The target is mitochondrial inner membrane protease subunit 2 from Pentapetalae, possibly a single domain of it, and the starting design is a 124-residue nanobody. Residues are numbered sequentially along each chain, not by an antibody scheme.

Target: MVSLPTWFRYIVHKLEYSATISWKNYQGGQITDRELRDAVWKNLFQGKLTYLHWNKGQEMAPSIGAQGGTLLVRKIPAADPSAVFFQGYTKIELDAYEYACFVGDVVVLKDPEKADNYLVRRLAAIEGYEMLSTDEKDEPFVLEKDECWVLADNESLKPKEANDSRKFGPVSMTDIVGRVIYCLRTAVDHGPVQNSHSSMRKDTPVLQVELDVDEMAKNHKA

Starting design: QVQLVESGGGLVQAGGSLRLSCAASGRTFSIDFMGWFRQAPGKEREFVAAIKLKNGRTYYADSVKGRFTISRDNAKNTVYLQMNSLKPEDTAVYYCAAATGGVFIPQNSPNNYWGQGTQVTVSS

The predicted pose of the binder on its target:
Amino acid sequence: MVSLPTWFRYIVHKLEYSATISWKNYQGGQITDRELRDAVWKNLFQGKLTYLHWNKGQEMAPSIGAQGGTLLVRKIPAADPSAVFFQGYTKIELDAYEYACFVGDVVVLKDPEKADNYLVRRLAAIEGYEMLSTDEKDEPFVLEKDECWVLADNESLKPKEANDSRKFGPVSMTDIVGRVIYCLRTAVDHGPVQNSHSSMRKDTPVLQVELDVDEMAKNHKA
Amino acid sequence: QVQLVESGGGLVQAGGSLRLSCAASGRTFSIDFMGWFRQAPGKEREFVAAIKLKNGRTYYADSVKGRFTISRDNAKNTVYLQMNSLKPEDTAVYYCAAATGGVFIPQNSPNNYWGQGTQVTVSS
């Protein structure tokens, strides 16, 4: 049963998402003012903020099952500030109110080494973070604009086996396509994913409205 | 799965010295770096010093370079912070940190394990 305050918070998230994706098309000159308003209303009532993603491999154990897991993923629009609906706000203000990823989030990202492949990894550092040393370098370096560092959770894997930033270096924030908010390992072993506090607060109403454990179990491929 | 226990904090007069210890337990084989952060009241946690356990390479914040020395005892899975020439501005809660991801990130990161902290107070 979804409370009225939860429903209201969910609708706000739907409006924000719908406006963000519609505004991107409007700025590109692909739609008119009337079409922008129509698209915002259409996306508000017809779309979901989440989708199901099947992940296999042991890279995110124990957070995600070693034999695979069915994941509920919250969609994240591109992290390009010029694509956001609320032009005129500072980058910091937009990051506080957007579907931005925070350090600690488990994210779905485009594989930097294989086209049409996606990885699930934990966001460990973002633009402006100083990296004191890596396996290959003892000299500090700073992540550049729009760069981030992603890591597998499985501490038993060697860096090259983990297939994360220790192997392929920093990745672009724009390659992040979603945040994992729920994991089903089996029909009886499922639960929310531990993300940053900020993200979990923002995702709570989305999870409460859109989570369907029976649907996840039916689509589970293990 | 790594636990860190700090010790050695306390009250000391300006110009004095303290030695902090941090012992690691649990899955210690996965730890690549250990180090120290500090947080003064009303301020953000800041990096102090770190050591790469494999090769002993040390890293220091500019504010403590030349006064603080980090060292290790790999047999005991313990690192030490020798703090000399202490100033009132060194007053803070000192946190031990360990990193398992092959990289040590001075900002708060999910790959860092943290101790409970030990208070260091430097009186004038």

The nanobody's CDR3 lies along the target strand from Y129 to S133 and also reaches target E155. CDR2 sets binder K52 and R57 against the target's acidic D138 and E139, while CDR1 touches target S133 and S156. All structures and outcomes here come from computation, and none is an experimental measurement.

Each step changes the binder's parent sequence, meaning the best design so far.

## Step 1

The change is Q to W at position 107, in CDR3, where the glutamine rests against target Y129. It is predicted to be harmful, and the variant has no reliable placement on the target. The bulky indole may not fit beside the tyrosine.

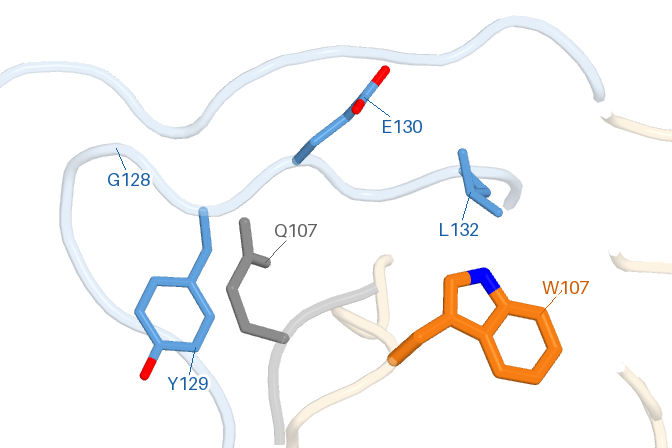
Q to W at position 107, laid onto the parent's pose near target Y129 and E130, with the old side chain gray, the new one orange and target residues blue. Throughout, dashed lines are the polar contacts of just the one model drawn; only those that persist from model to model count as bonds in the text.

## Step 2

G becomes R at position 101, a CDR3 site that only grazes target L151 and R166. The modelled interface improves greatly, and this becomes the parent sequence. The arginine forms a salt bridge with target D153, hydrogen-bonds to the backbone of A152 and lies against E155 and R166. A long, positive side chain appears to fill unused space beside acidic partners.

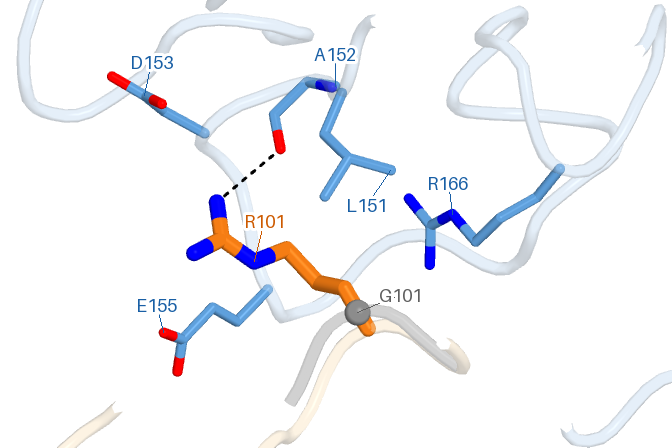
G to R at position 101, with target A152, D153, E155 and R166.

## Step 3

Two changes come together: K to S at position 54, which has no lasting target contact, and V to I at position 103, which touches target M131 and W149. The pair is predicted to be harmless but brings no gain, so it is dropped. The serine stays uninvolved, while the isoleucine additionally reaches target L132, S133 and F141. Extra contact does not necessarily make a better design.

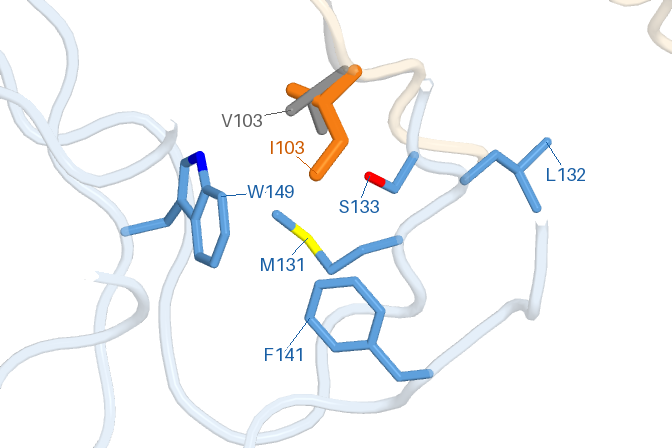
V to I at position 103, with target M131, F141 and W149.

## Step 4

This step pairs I to S at position 105 with P to F at position 110. The isoleucine covers target A124, Y129 and M131, and the proline meets target V103. The modelled interface deteriorates. The serine hydrogen-bonds to the target's E130 backbone, and the phenylalanine lies against target G104 and R122. Lost nonpolar contact or the added ring could be responsible.

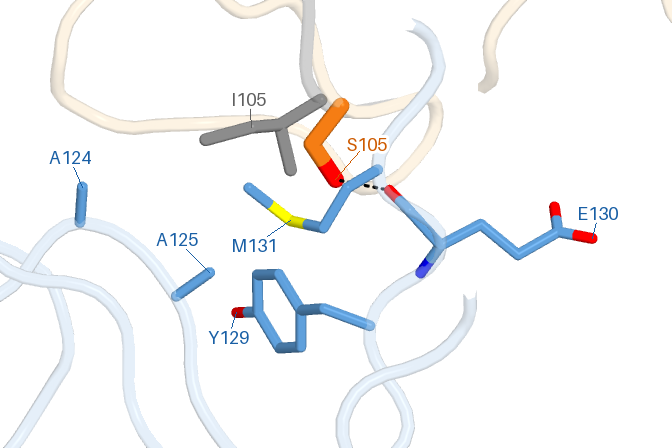
I to S at position 105, with target A124, Y129, E130 and M131.

## Step 5

The changes are R to D at position 101, N to W at position 111 and Y to I at position 113. The arginine bridges to target D153, the asparagine touches target A124, and the tyrosine hydrogen-bonds to target E155. Together they are predicted to be very harmful, leaving no dependable pose. Aspartate beside acidic target residues is a plausible cause, though not an isolated one.

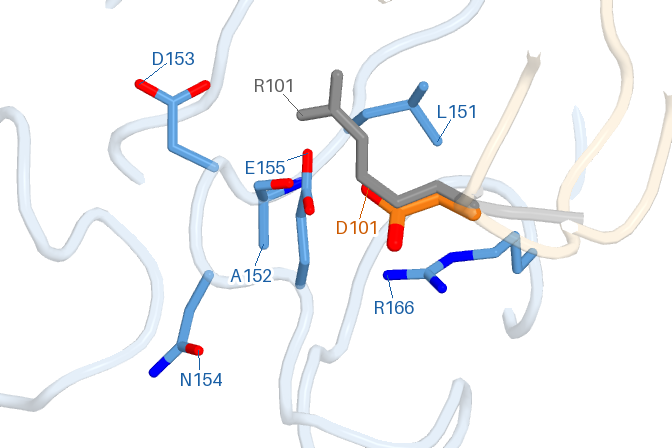
R to D at position 101, laid onto the parent's pose near target D153 and E155.

## Step 6

This step makes S to I at position 30, N to S at position 55 and N to P at position 108. Of the old residues, only N55 has a steady contact, a hydrogen bond to target D138. The set is predicted to be helpful and is carried forward. Binder I30 now leans on target E155, while S55 and P108 hold no steady contact, and binder Q107 loses its bond to the target's E130 backbone. The new contact or a stiffer CDR3 may explain the gain.

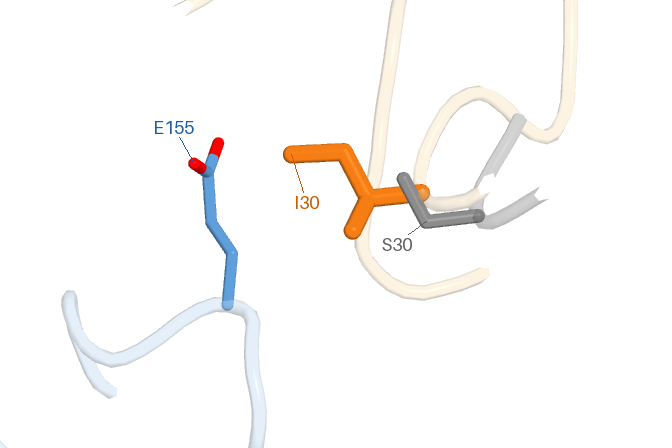
S to I at position 30, with target E155.

## Step 7

Next come I to Y at position 30, R to E at position 101 and N to Q at position 111. The isoleucine touches target E155, the arginine bridges to target D153 and E155, and the asparagine bonds to the target's L123 backbone. The modelled interface deteriorates sharply, with no trustworthy pose. Charge repulsion at 101 is again a suspect, although the other changes may contribute.

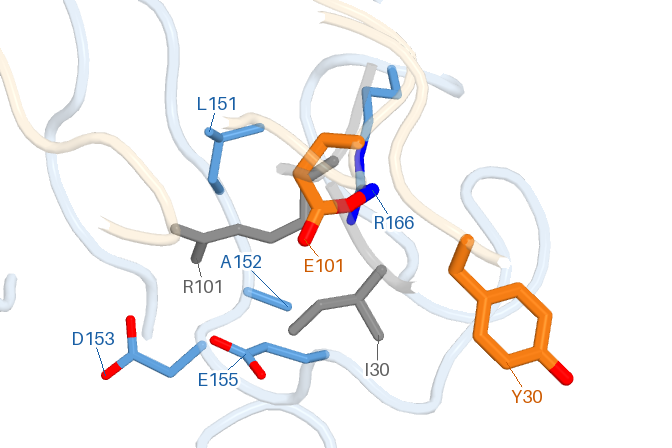
R to E at position 101 and I to Y at position 30, with target D153 and E155.

## Step 8

The sole change is F to I at position 33, in CDR1, where the ring sits against target S133. It is predicted to be very harmful, and the complex cannot be modelled with confidence. Isoleucine is also nonpolar, so the ring's size or flat shape probably matters, perhaps also in supporting the binder's loops.

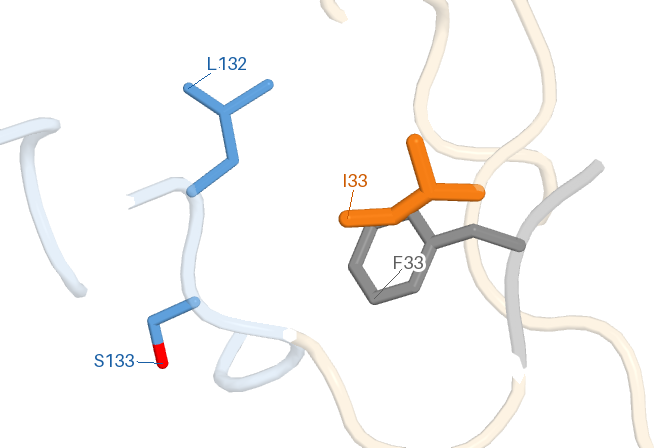
F to I at position 33, with target L132 and S133.

## Step 9

The variant combines R to V at position 57, R to Y at position 101 and I to F at position 105. The arginines engage target D138 and E139, and D153 and E155, respectively, while the isoleucine touches target Y129 and M131. A large deterioration of the modelled interface follows, without a credible pose. Removing positive charge from both acidic patches is a likely contributor.

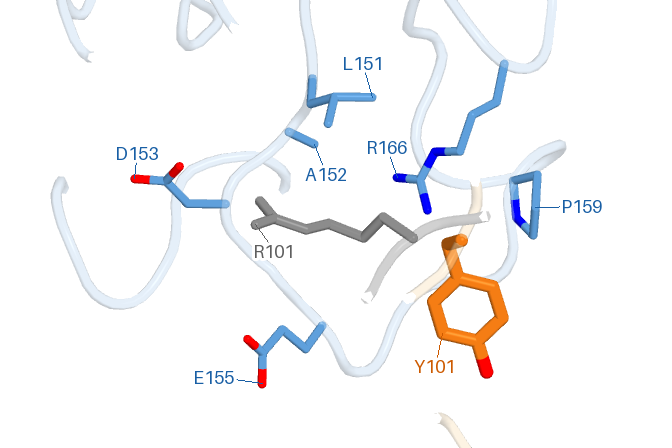
R to Y at position 101, with target D153, E155 and R166.

## Step 10

R to L at position 57 accompanies F to G at position 104. The arginine engages target D138 and E139, and the phenylalanine meets target L132 through both its ring and a backbone hydrogen bond. The pair is predicted to be very harmful, and no reliable pose emerges. Either the lost charge or the missing ring could account for this.

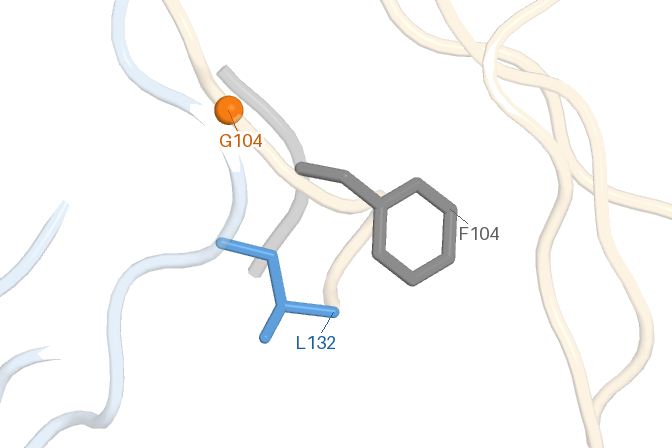
F to G at position 104, laid onto the parent's pose near target L132.

## Step 11

The changes are Y to W at position 59, which touches target L132, and R to K at position 101, which bridges to target D153 and E155. The modelled interface deteriorates. The tryptophan still meets L132, and the lysine bonds to the target backbone at A152 and D153 but forms no salt bridge. Binder R27 and T100 also lose contacts with target S156 and E155. Charge alone may not replace arginine's broad tip, though the tryptophan could share the blame.

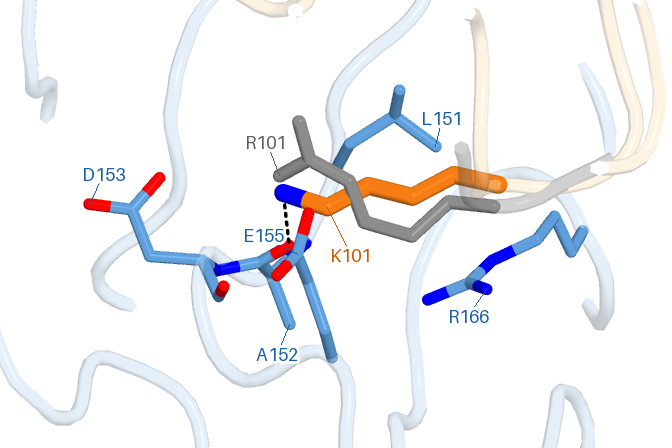
R to K at position 101, with target A152, D153 and E155.

## Step 12

I to S at position 105 returns, now with P to R at position 106. The isoleucine touches target Y129 and M131, and the proline target E130 and L132. The modelled interface improves, giving a new parent sequence. The serine still meets M131, the arginine adds a salt bridge and a backbone hydrogen bond with E130, and binder Q107 regains its bond to that residue. Unlike proline, arginine has a backbone NH to offer the strand. Given step 4, it is the likelier source of the gain, but it is not tested alone.

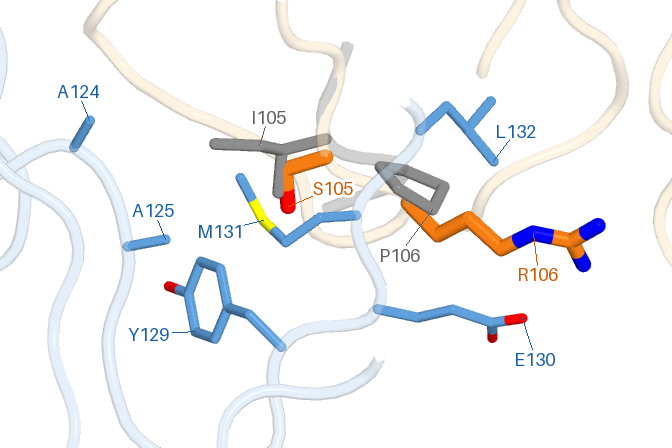
I to S at position 105 and P to R at position 106, with target Y129, E130 and M131.

## Step 13

This step makes P to G at position 108 and S to N at position 109. The proline brushes target Y129, and the serine brushes target V103 and A124. The modelled interface is essentially unchanged, and the parent sequence stays. Both new residues remain peripheral, which may explain the tolerance, although binder R101 and N111 lose their bonds to target E155 and L123.

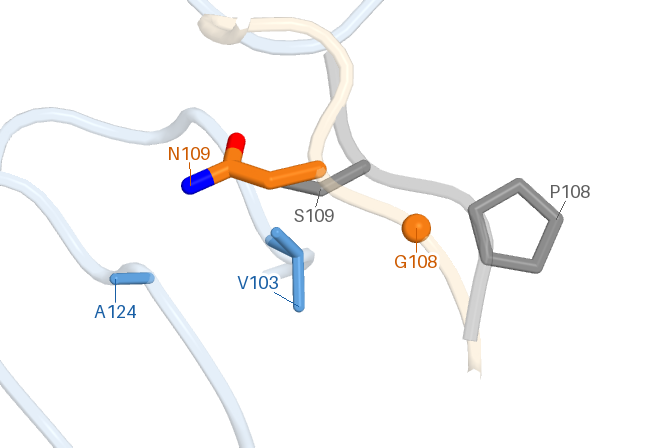
S to N at position 109 and P to G at position 108, with target V103 and A124.

## Step 14

F becomes N at position 104, where ring and backbone both engage target L132. The modelled interface deteriorates severely. The backbone bond survives, but the side-chain contact disappears, and binder R57, V103 and S105 lose contacts too. The ring's nonpolar cover of L132 appears to steady the wider interface.

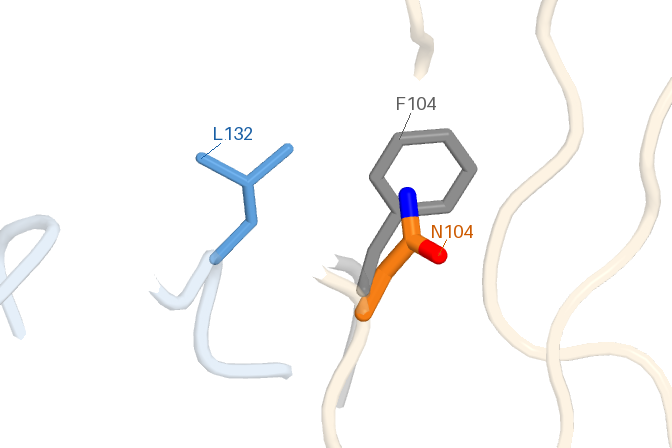
F to N at position 104, with target L132.

## Step 15

T to S at position 100 joins F to H at position 104. The threonine touches and hydrogen-bonds to target E155, and the phenylalanine covers target L132. The pair is predicted to be harmful. The serine keeps only the hydrogen bond, while the histidine retains both kinds of L132 contact. A polar ring may be a partial substitute, though threonine's missing methyl could also matter.

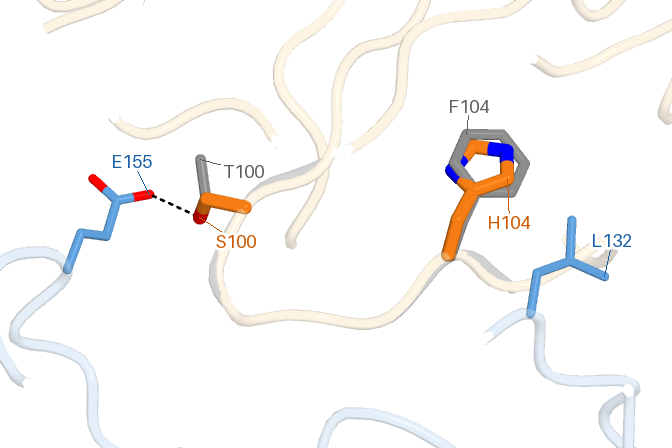
F to H at position 104 and T to S at position 100, with target L132 and E155.

## Step 16

The changes are T to V at position 100, which bonds to target E155, and Q to H at position 107, which touches target Y129 and bonds to the E130 backbone. The modelled interface deteriorates. The new residues still touch E155 and Y129, but neither hydrogen bond remains, and binder R57 and R101 lose bonds to target D138 and E155. This thinner polar network probably explains the decline.

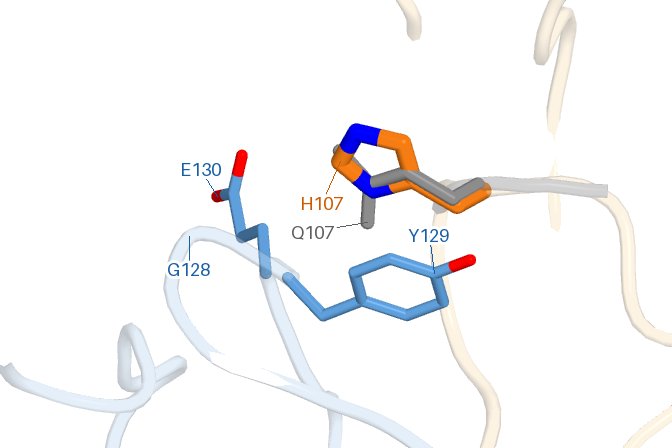
Q to H at position 107, with target Y129 and E130.

## Step 17

This step combines K to N at position 52, G to H at position 102 and S to L at position 109. The lysine bridges to target D138, the glycine's backbone bonds to target T134, and the serine skims target V103 and A124. The set is predicted to be harmful. The asparagine offers D138 only a hydrogen bond, the histidine touches target T134 and R166 without the backbone bonds, and the leucine reaches target Y129. Added bulk seemingly fails to repay the lost polar interactions.

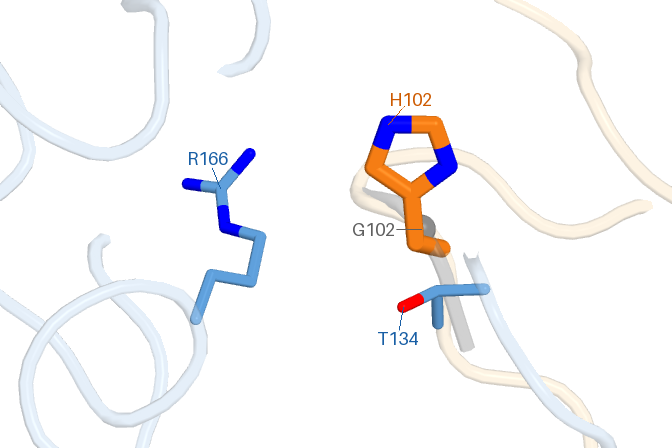
G to H at position 102, with target T134 and R166.

## The final design and what the target favors

The best design is that of step 12, whose modelled interface is confident and far better than the starting one. It carries I30, S55, R101, S105, R106 and P108.

Final design: QVQLVESGGGLVQAGGSLRLSCAASGRTFIIDFMGWFRQAPGKEREFVAAIKLKSGRTYYADSVKGRFTISRDNAKNTVYLQMNSLKPEDTAVYYCAAATRGVFSRQPSPNNYWGQGTQVTVSS

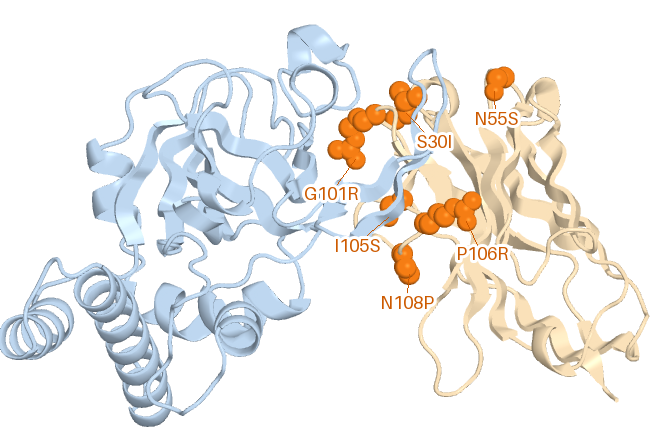
The whole final complex, with the target pale blue, the binder pale orange and side chains that differ from the start as orange spheres.

The predictions favor a CDR3 that follows the target from E130 to T134, making backbone hydrogen bonds through binder positions 102, 104 and 106. Single changes give the clearest support to arginine at 101, beside target D153 and E155, and to phenylalanine at 33 and 104, against target S133 and L132. Combined changes suggest positive residues at 52 and 57 for target D138 and at 106 for target E130, along with threonine at 100, glycine at 102 and glutamine at 107.

Binder positions 54, 108 and 109 appear more tolerant, and 103 accepts valine or isoleucine. The models argue against acidic residues at 101, loss of the ring at 33 or 104, tryptophan at 107, and trading salt bridges or hydrogen bonds for bulk.